Client: The target is tRNA 2-thiouridine synthesizing protein A from Actinomycetes.

Target sequence: MIELDCRGQKCPLPVIRLAQNIGRAEIGDVVRVLADDPAAANDIPAWCRMKKQEFVGSPAPHTFDVRRLS

Starting binder: MSKKKLKEEREKILEKLLELLEEMEEEAKEHPELEEVVIEEDGDEITIEDYFEFLRDQPEMVKTSEDPEETFERFVEAFETFYKIFKKALEENS

Modelled complex:
Amino acid sequence: MIELDCRGQKCPLPVIRLAQNIGRAEIGDVVRVLADDPAAANDIPAWCRMKKQEFVGSPAPHTFDVRRLS
Amino acid sequence: MSKKKLKEEREKILEKLLELLEEMEEEAKEHPELEEVVIEEDGDEITIEDYFEFLRDQPEMVKTSEDPEETFERFVEAFETFYKIFKKALEENS
């Protein structure tokens, strides 16, 4: 599992870093994004829908799991 | 302002911002040295191209957002920040 620690970073950095790193995961694998910017809760799921990836969920505060589908 | 009028105004601004973004990308082609410019962020390397890619995606991201007005506001803020960085980089490398 790739983990991206974006705590302390504001929009657009968590989304940019997710985009930079999603291709490092194998298809079907999860990338975990840690982000405490309030915008991340809206932006990460929106990014997943746009890029046709899976937003798996938020298993803990400030934690967003994205599965690579393509 | 009604939701319909807000959406129409948002779409008009998006069109203008995308036109400006295209002009910036064409200008960037005339300055290949900008490929080396890194916007440093606490251990991460974020490039001019990373920002271009992010900004190009924002009109669609607004459509997929559960809070389109919030996403739009963040896009405008990110665009303004990037515009200043881009123009400064052009001045320093021209």
């Amino acid at each position: 599992m790739i983990e991206l620690d974006c705590r302390g970073q504001k929009c657009p950095l968590p989304v940019i870093r997710l985009a930079q790193n999603i291709g490092r995961a194998e298809i079907g694998d999860v990338v975990r994004v840690l982000a405490d910017d309030p915008a991340a809760a809206n932006d990460i799921p929106a990014w997943c829908r746009m890029k046709k990836q899976e937003f798996v969920g938020s298993p803990a505060p400030h934690t967003f799991d994205v599965r690579r589908l393509s | 302002m009604s939701k319909k009028k807000l959406k129409e105004e948002r779409e008009k601004i998006l069109e203008k911002l995308l036109e400006l973004l295209e002009e910036m990308e064409e200008e960037a082609k005339e300055h290949p040295e900008l490929e080396e410019v890194v916007i440093e962020e606490d251990g991460d390397e974020i490039t001019i191209e990373d920002y271009f890619e992010f900004l190009r995606d924002q009109p669609e991201m607004v459509k997929t957002s559960e809070d389109p007005e919030e996403t739009f506001e963040r896009f405008v803020e990110a665009f303004e920040t990037f515009y200043k960085i881009f123009k400064k980089a052009l001045e320093e490398n021209s």

Every structure here is computed, and each effect on binding reflects a calculation rather than an experiment. How does the binder mutant F54V+T71H fare?

Consultant: It comes out far behind the starting design, our baseline, in the prediction. In binder helix 3, F54 covers the target's P12, V15 and I16, and the smaller valine no longer reaches P12. In helix 4, H71 trades a hydrogen bond to target N42 for one to D43. Lost hydrophobic coverage is a plausible cost, though neither substitution is isolated.

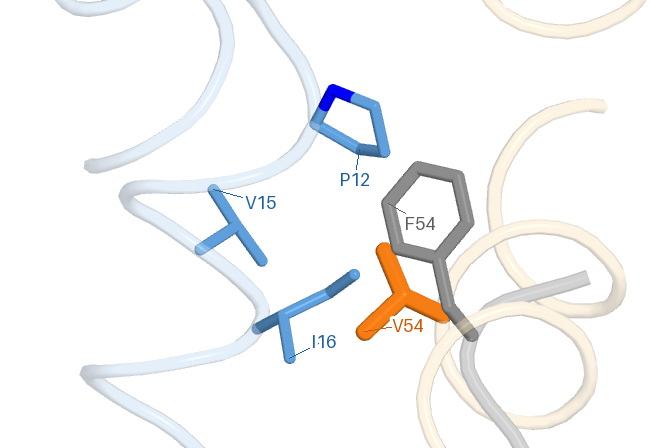
F54V beside target P12, V15 and I16, with the old side chain gray, the new one orange and target residues blue. Throughout, dashed lines are the polar contacts of just the one model drawn; the text follows the consensus of the predictions, so the two can differ.

Client: What about I46V+F54Y+R74L?

Consultant: The prediction puts it about level with the baseline. Tyrosine keeps the phenylalanine's hydrophobic contacts and adds a hydrogen bond to target D43, while the binder's loop residue V46 touches target L13 as well as I16. However, L74 leaves target C11, and binder S65 loses its hydrogen bond to N42. Gains and losses may cancel.

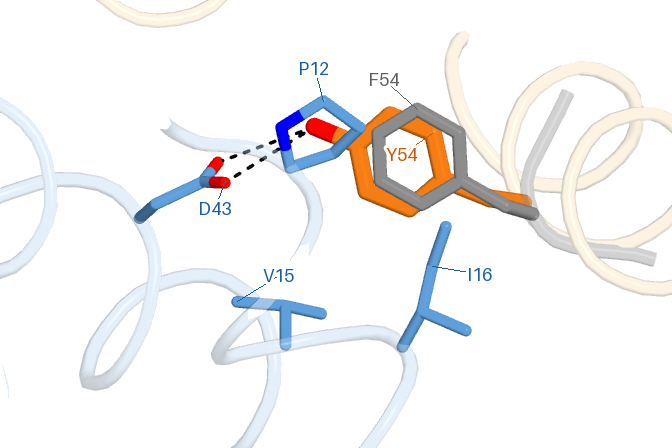
F54Y with target P12, V15, I16 and D43.

Client: And D44E+Y51F+F54W?

Consultant: This mutant comes out behind in the prediction. The binder's E44 retains the salt bridge to target R17, and both new rings keep their predecessors' partners. The losses lie elsewhere, including binder E66's salt bridge to target R49 and A78's contact with P12. The bulkier tryptophan may disturb the fit.

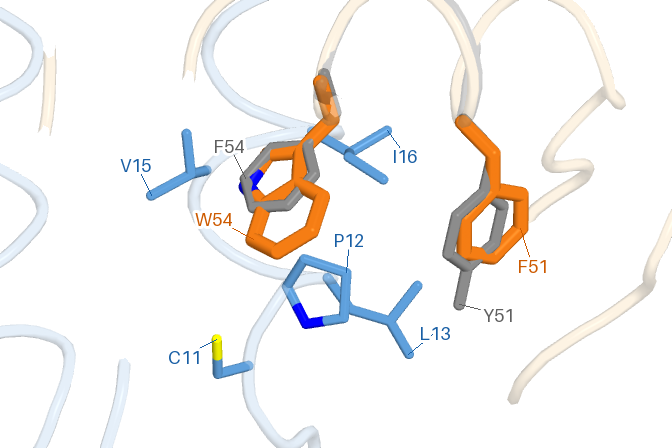
F54W and Y51F with target C11, P12, L13, V15 and I16.

Client: How does E41R+D44S+D57H compare?

Consultant: It also lands behind the baseline in the prediction. Binder R41 reaches target L13, and S44 hydrogen-bonds to Q9 and R17. But removing the aspartates costs their salt bridges to target R17 and K51, although binder E53 picks up K51. Neutral replacements may suit these positive partners less well.

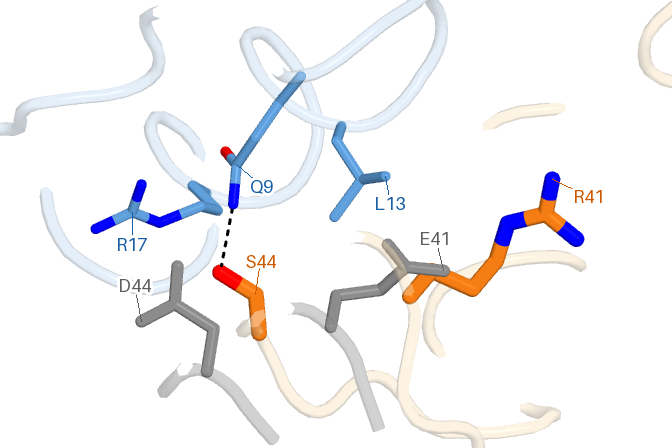
D44S and E41R with target Q9, L13 and R17.

Client: What happens with D57Q+M61V+T71S?

Consultant: It comes out roughly even in the prediction, with the binder sitting differently. Binder M61 lies against target D43, A46, W47 and M50, whereas valine meets only N42, which S71 now just grazes. Q57 gives up the K51 salt bridge but gains W47, and binder E53 pairs with K51 instead. The rearrangement may compensate for the losses.

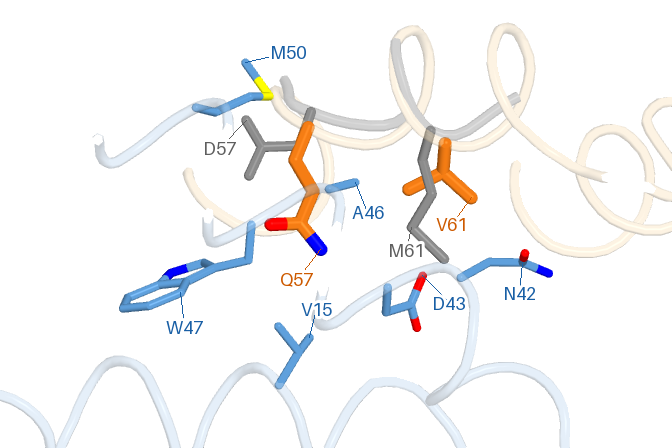
M61V and D57Q with target V15, N42, D43, A46, W47 and M50, the old binder overlaid on the new pose.

Client: What does F54Y+T64E do?

Consultant: It comes out ahead in the prediction and becomes the baseline. Y54 preserves the cover over target P12, V15 and I16. Further along binder helix 3, E64 gives up threonine's hydrogen bond to the backbone of target A46, but lies along A46, R49 and M50 and forms a salt bridge with R49, replacing binder E66's. Glutamate's length and charge seem suited to this spot, though the substitutions share the credit.

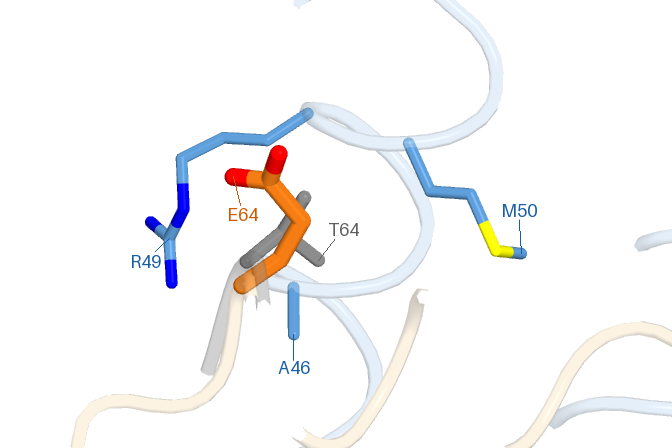
T64E with target A46, R49 and M50.

Client: From there, what about Y54W+M61L?

Consultant: The prediction leaves it far behind. Tryptophan adds target C11 to tyrosine's contacts, but L61 loses target D43, and binder E64 no longer rests against R49. The larger ring or the branched leucine may fit poorly, so touching more residues is no guarantee of a gain.

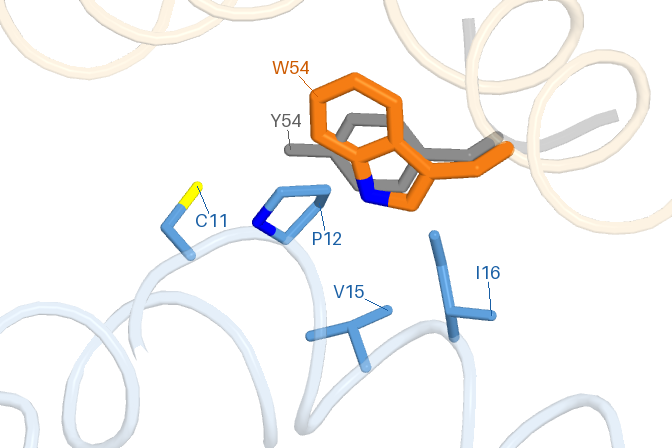
Y54W with target C11, P12, V15 and I16.

Client: And Y54M+E60N+D67S?

Consultant: That comes out far behind in the prediction too. M54 misses target V15, and binder Y51 loses P12, while positions 60 and 67 keep similar contacts. A flexible methionine probably covers this hydrophobic patch less well than a flat ring.

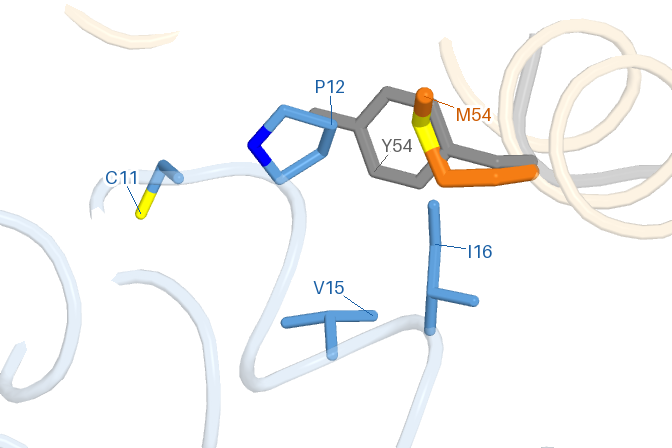
Y54M with target C11, P12, V15 and I16.

Client: How does L6K+D67E+A78N do?

Consultant: It moves ahead in the prediction, so all three substitutions join the baseline. Binder K6, in helix 1, makes no lasting target contact, E67 only brushes target N42, and N78 touches P12 as alanine does. Binder R74 gains a salt bridge to target D43, but that also appears in the previous two mutants, so the contacts don't explain the gain.

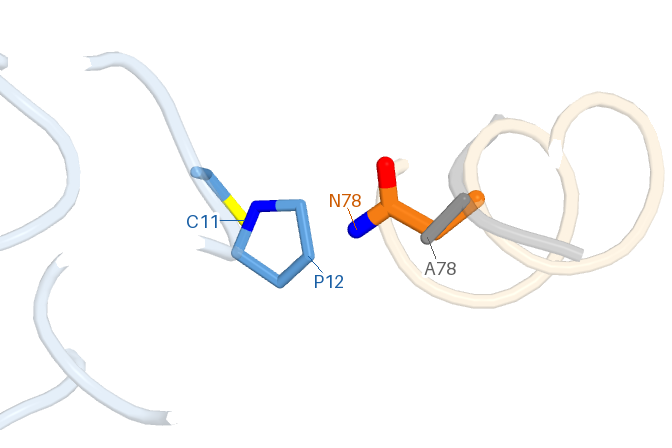
A78N with target C11 and P12.

Client: What about D42E+Y54V+T71H?

Consultant: It falls far behind the new baseline in the prediction. Valine again leaves target P12. The binder's E42 loses the backbone hydrogen bond to target Q9, and H71 touches target N42 without threonine's hydrogen bond. Binder E64 also loses some of its hold on A46 and R49, so the cost may be spread out.

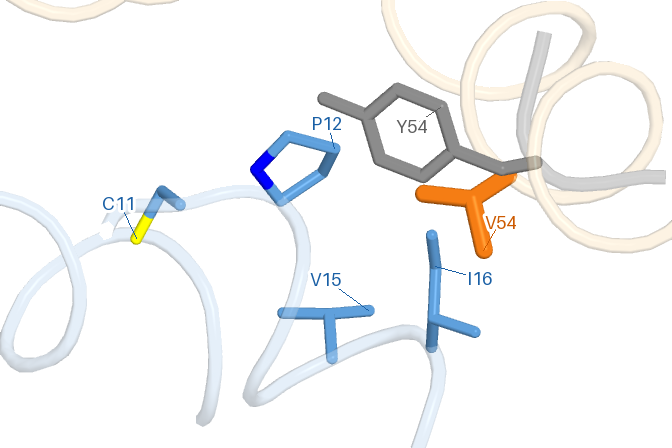
Y54V with target C11, P12, V15 and I16.

Client: Where does D44L+P68V land?

Consultant: Behind the baseline in the prediction. Binder D44 has a salt bridge to target R17 and a hydrogen bond to N21, which leucine exchanges for nonpolar contact with L13 and R17. Binder Y51 also comes away from P12 and I16. Position 68, in helix 4, has no lasting target contact, but replacing proline could alter the local backbone.

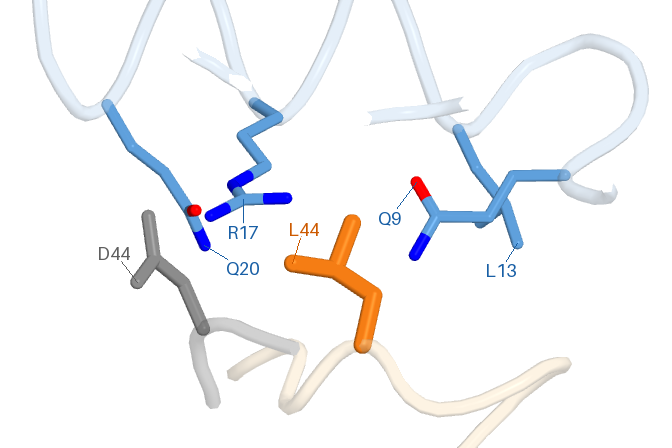
D44L with target Q9, L13, R17 and Q20, the old binder overlaid on the new pose.

Client: And D42E+D44L?

Consultant: This pair comes out about level in the prediction, and the baseline stays. L44 makes the same exchange, but binder E42 keeps the backbone hydrogen bond to target Q9, adds one to the backbone of K10 and touches L13. Either that compensates, or P68V accounts for the previous drop. The R17 salt bridge is apparently not indispensable.

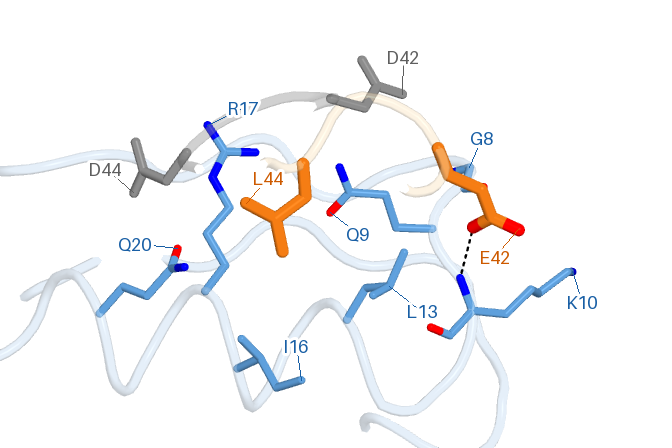
D44L and D42E with target G8, Q9, K10, L13, I16, R17 and Q20, the old binder overlaid on the new pose.

Client: What does E66A+F75I give?

Consultant: It comes out behind in the prediction. In the binder's loop, A66 keeps the backbone hydrogen bond to target N42, and neither residue at 75 steadily touches the target. The contacts offer no explanation, though F75 might support the binder's own fold.

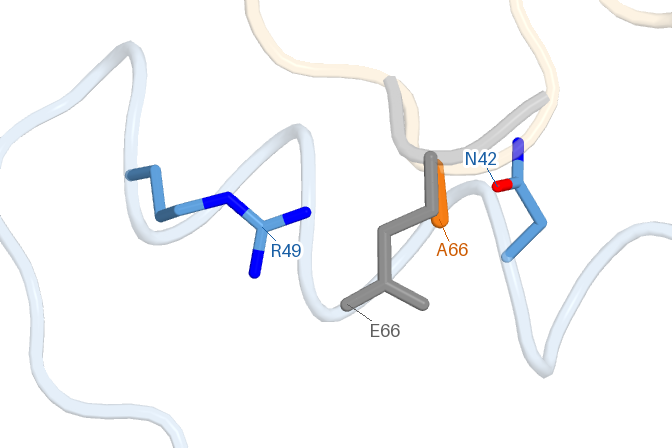
E66A with target N42 and R49.

Client: How about D42E+Q58F+E66A?

Consultant: The prediction places it far behind. Binder E42 keeps its bond to target Q9, but A66 now only skims N42 and R49, and binder M61 loses target A46. F58 finds no steady target partner, yet could disturb its neighbours in helix 3.

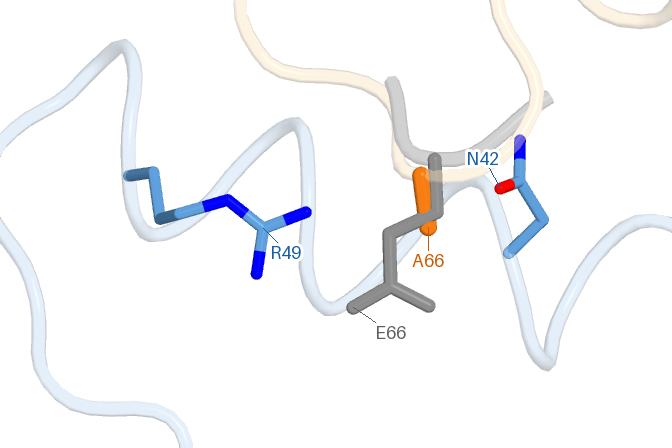
E66A with target N42 and R49.

Client: And I46G+D50S+E64G?

Consultant: It comes out far behind in the prediction. Binder G46 loses target I16, S50 loses the hydrogen bond to Q20, and G64 keeps only its backbone bond to R49. Trimming these side chains removes both nonpolar and charged contacts, and glycine may also loosen helix 3.

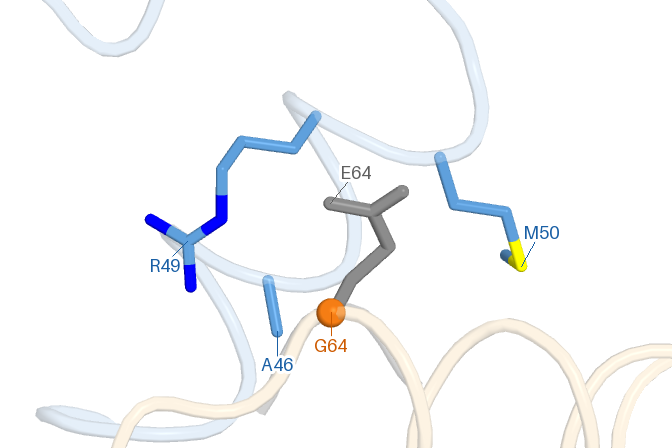
E64G with target A46, R49 and M50.

Client: What happens with Y54V+E67L?

Consultant: This one trails far behind in the prediction. Binder L67 settles against target N42, but V54 loses P12, and binder E64 loses A46 and its backbone bond to R49. Every mutant with V54 loses P12 and drops sharply despite differing companion substitutions, suggesting that valine is too short here.

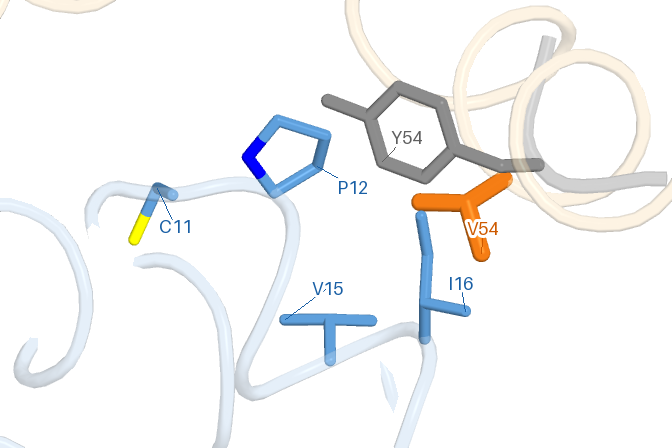
Y54V with target C11, P12, V15 and I16.

Client: How does E40K+S65N fare?

Consultant: It comes out behind in the prediction. Binder K40 loses glutamate's contact with target L13, and the nearby loop's hydrogen bonds rearrange. N65 swaps serine's hydrogen bond to target N42 for one to D43. Placing a positive charge in a loop that faces target R17 may contribute.

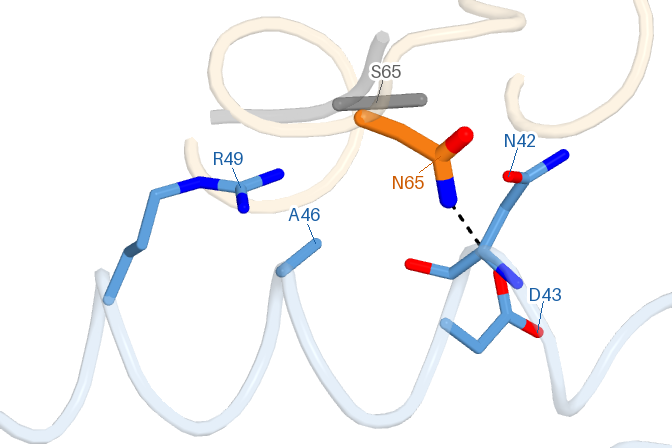
S65N with target N42, D43, A46 and R49.

Client: Which design is best overall?

Consultant: The one carrying L6K+F54Y+T64E+D67E+A78N, which comes out ahead of the start with a confidently predicted interface.

Final binder: MSKKKKKEEREKILEKLLELLEEMEEEAKEHPELEEVVIEEDGDEITIEDYFEYLRDQPEMVKESEEPEETFERFVENFETFYKIFKKALEENS

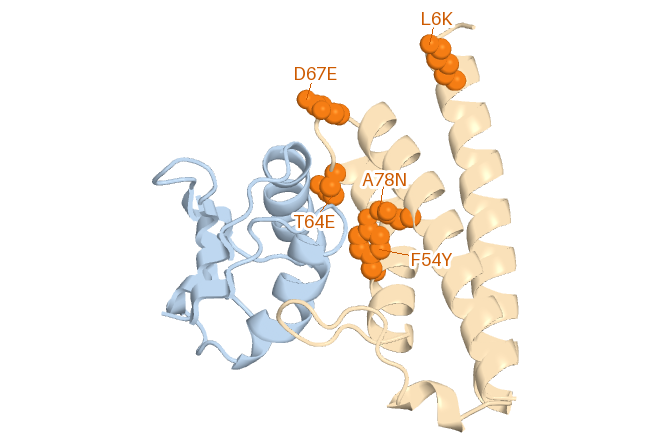
The final complex, with the target pale blue, the binder pale orange and side chains that differ from the start as orange spheres.

Client: So what does this target want from a binder?

Consultant: The predictions favor phenylalanine or tyrosine at binder position 54, covering target P12, V15 and I16, with binder I46 and Y51 alongside. On the target's A46, W47, R49 and M50 surface, they favor methionine at 61 and glutamate at 64, long enough to lie against it and pair with R49.

Around these, the best design has acidic D44 and D57 facing target R17 and K51, D50 hydrogen-bonding to Q20, small polar S65 and T71 bonding to N42, and R74 pairing with D43. The salt bridges at 44 and 57 appear replaceable when other contacts form.

The predictions disfavor mutants with valine, methionine or tryptophan at 54, those with alanine at 66, and trimming 46, 50 and 64 together. Since every mutant combines substitutions, these preferences are inferences, best supported at position 54.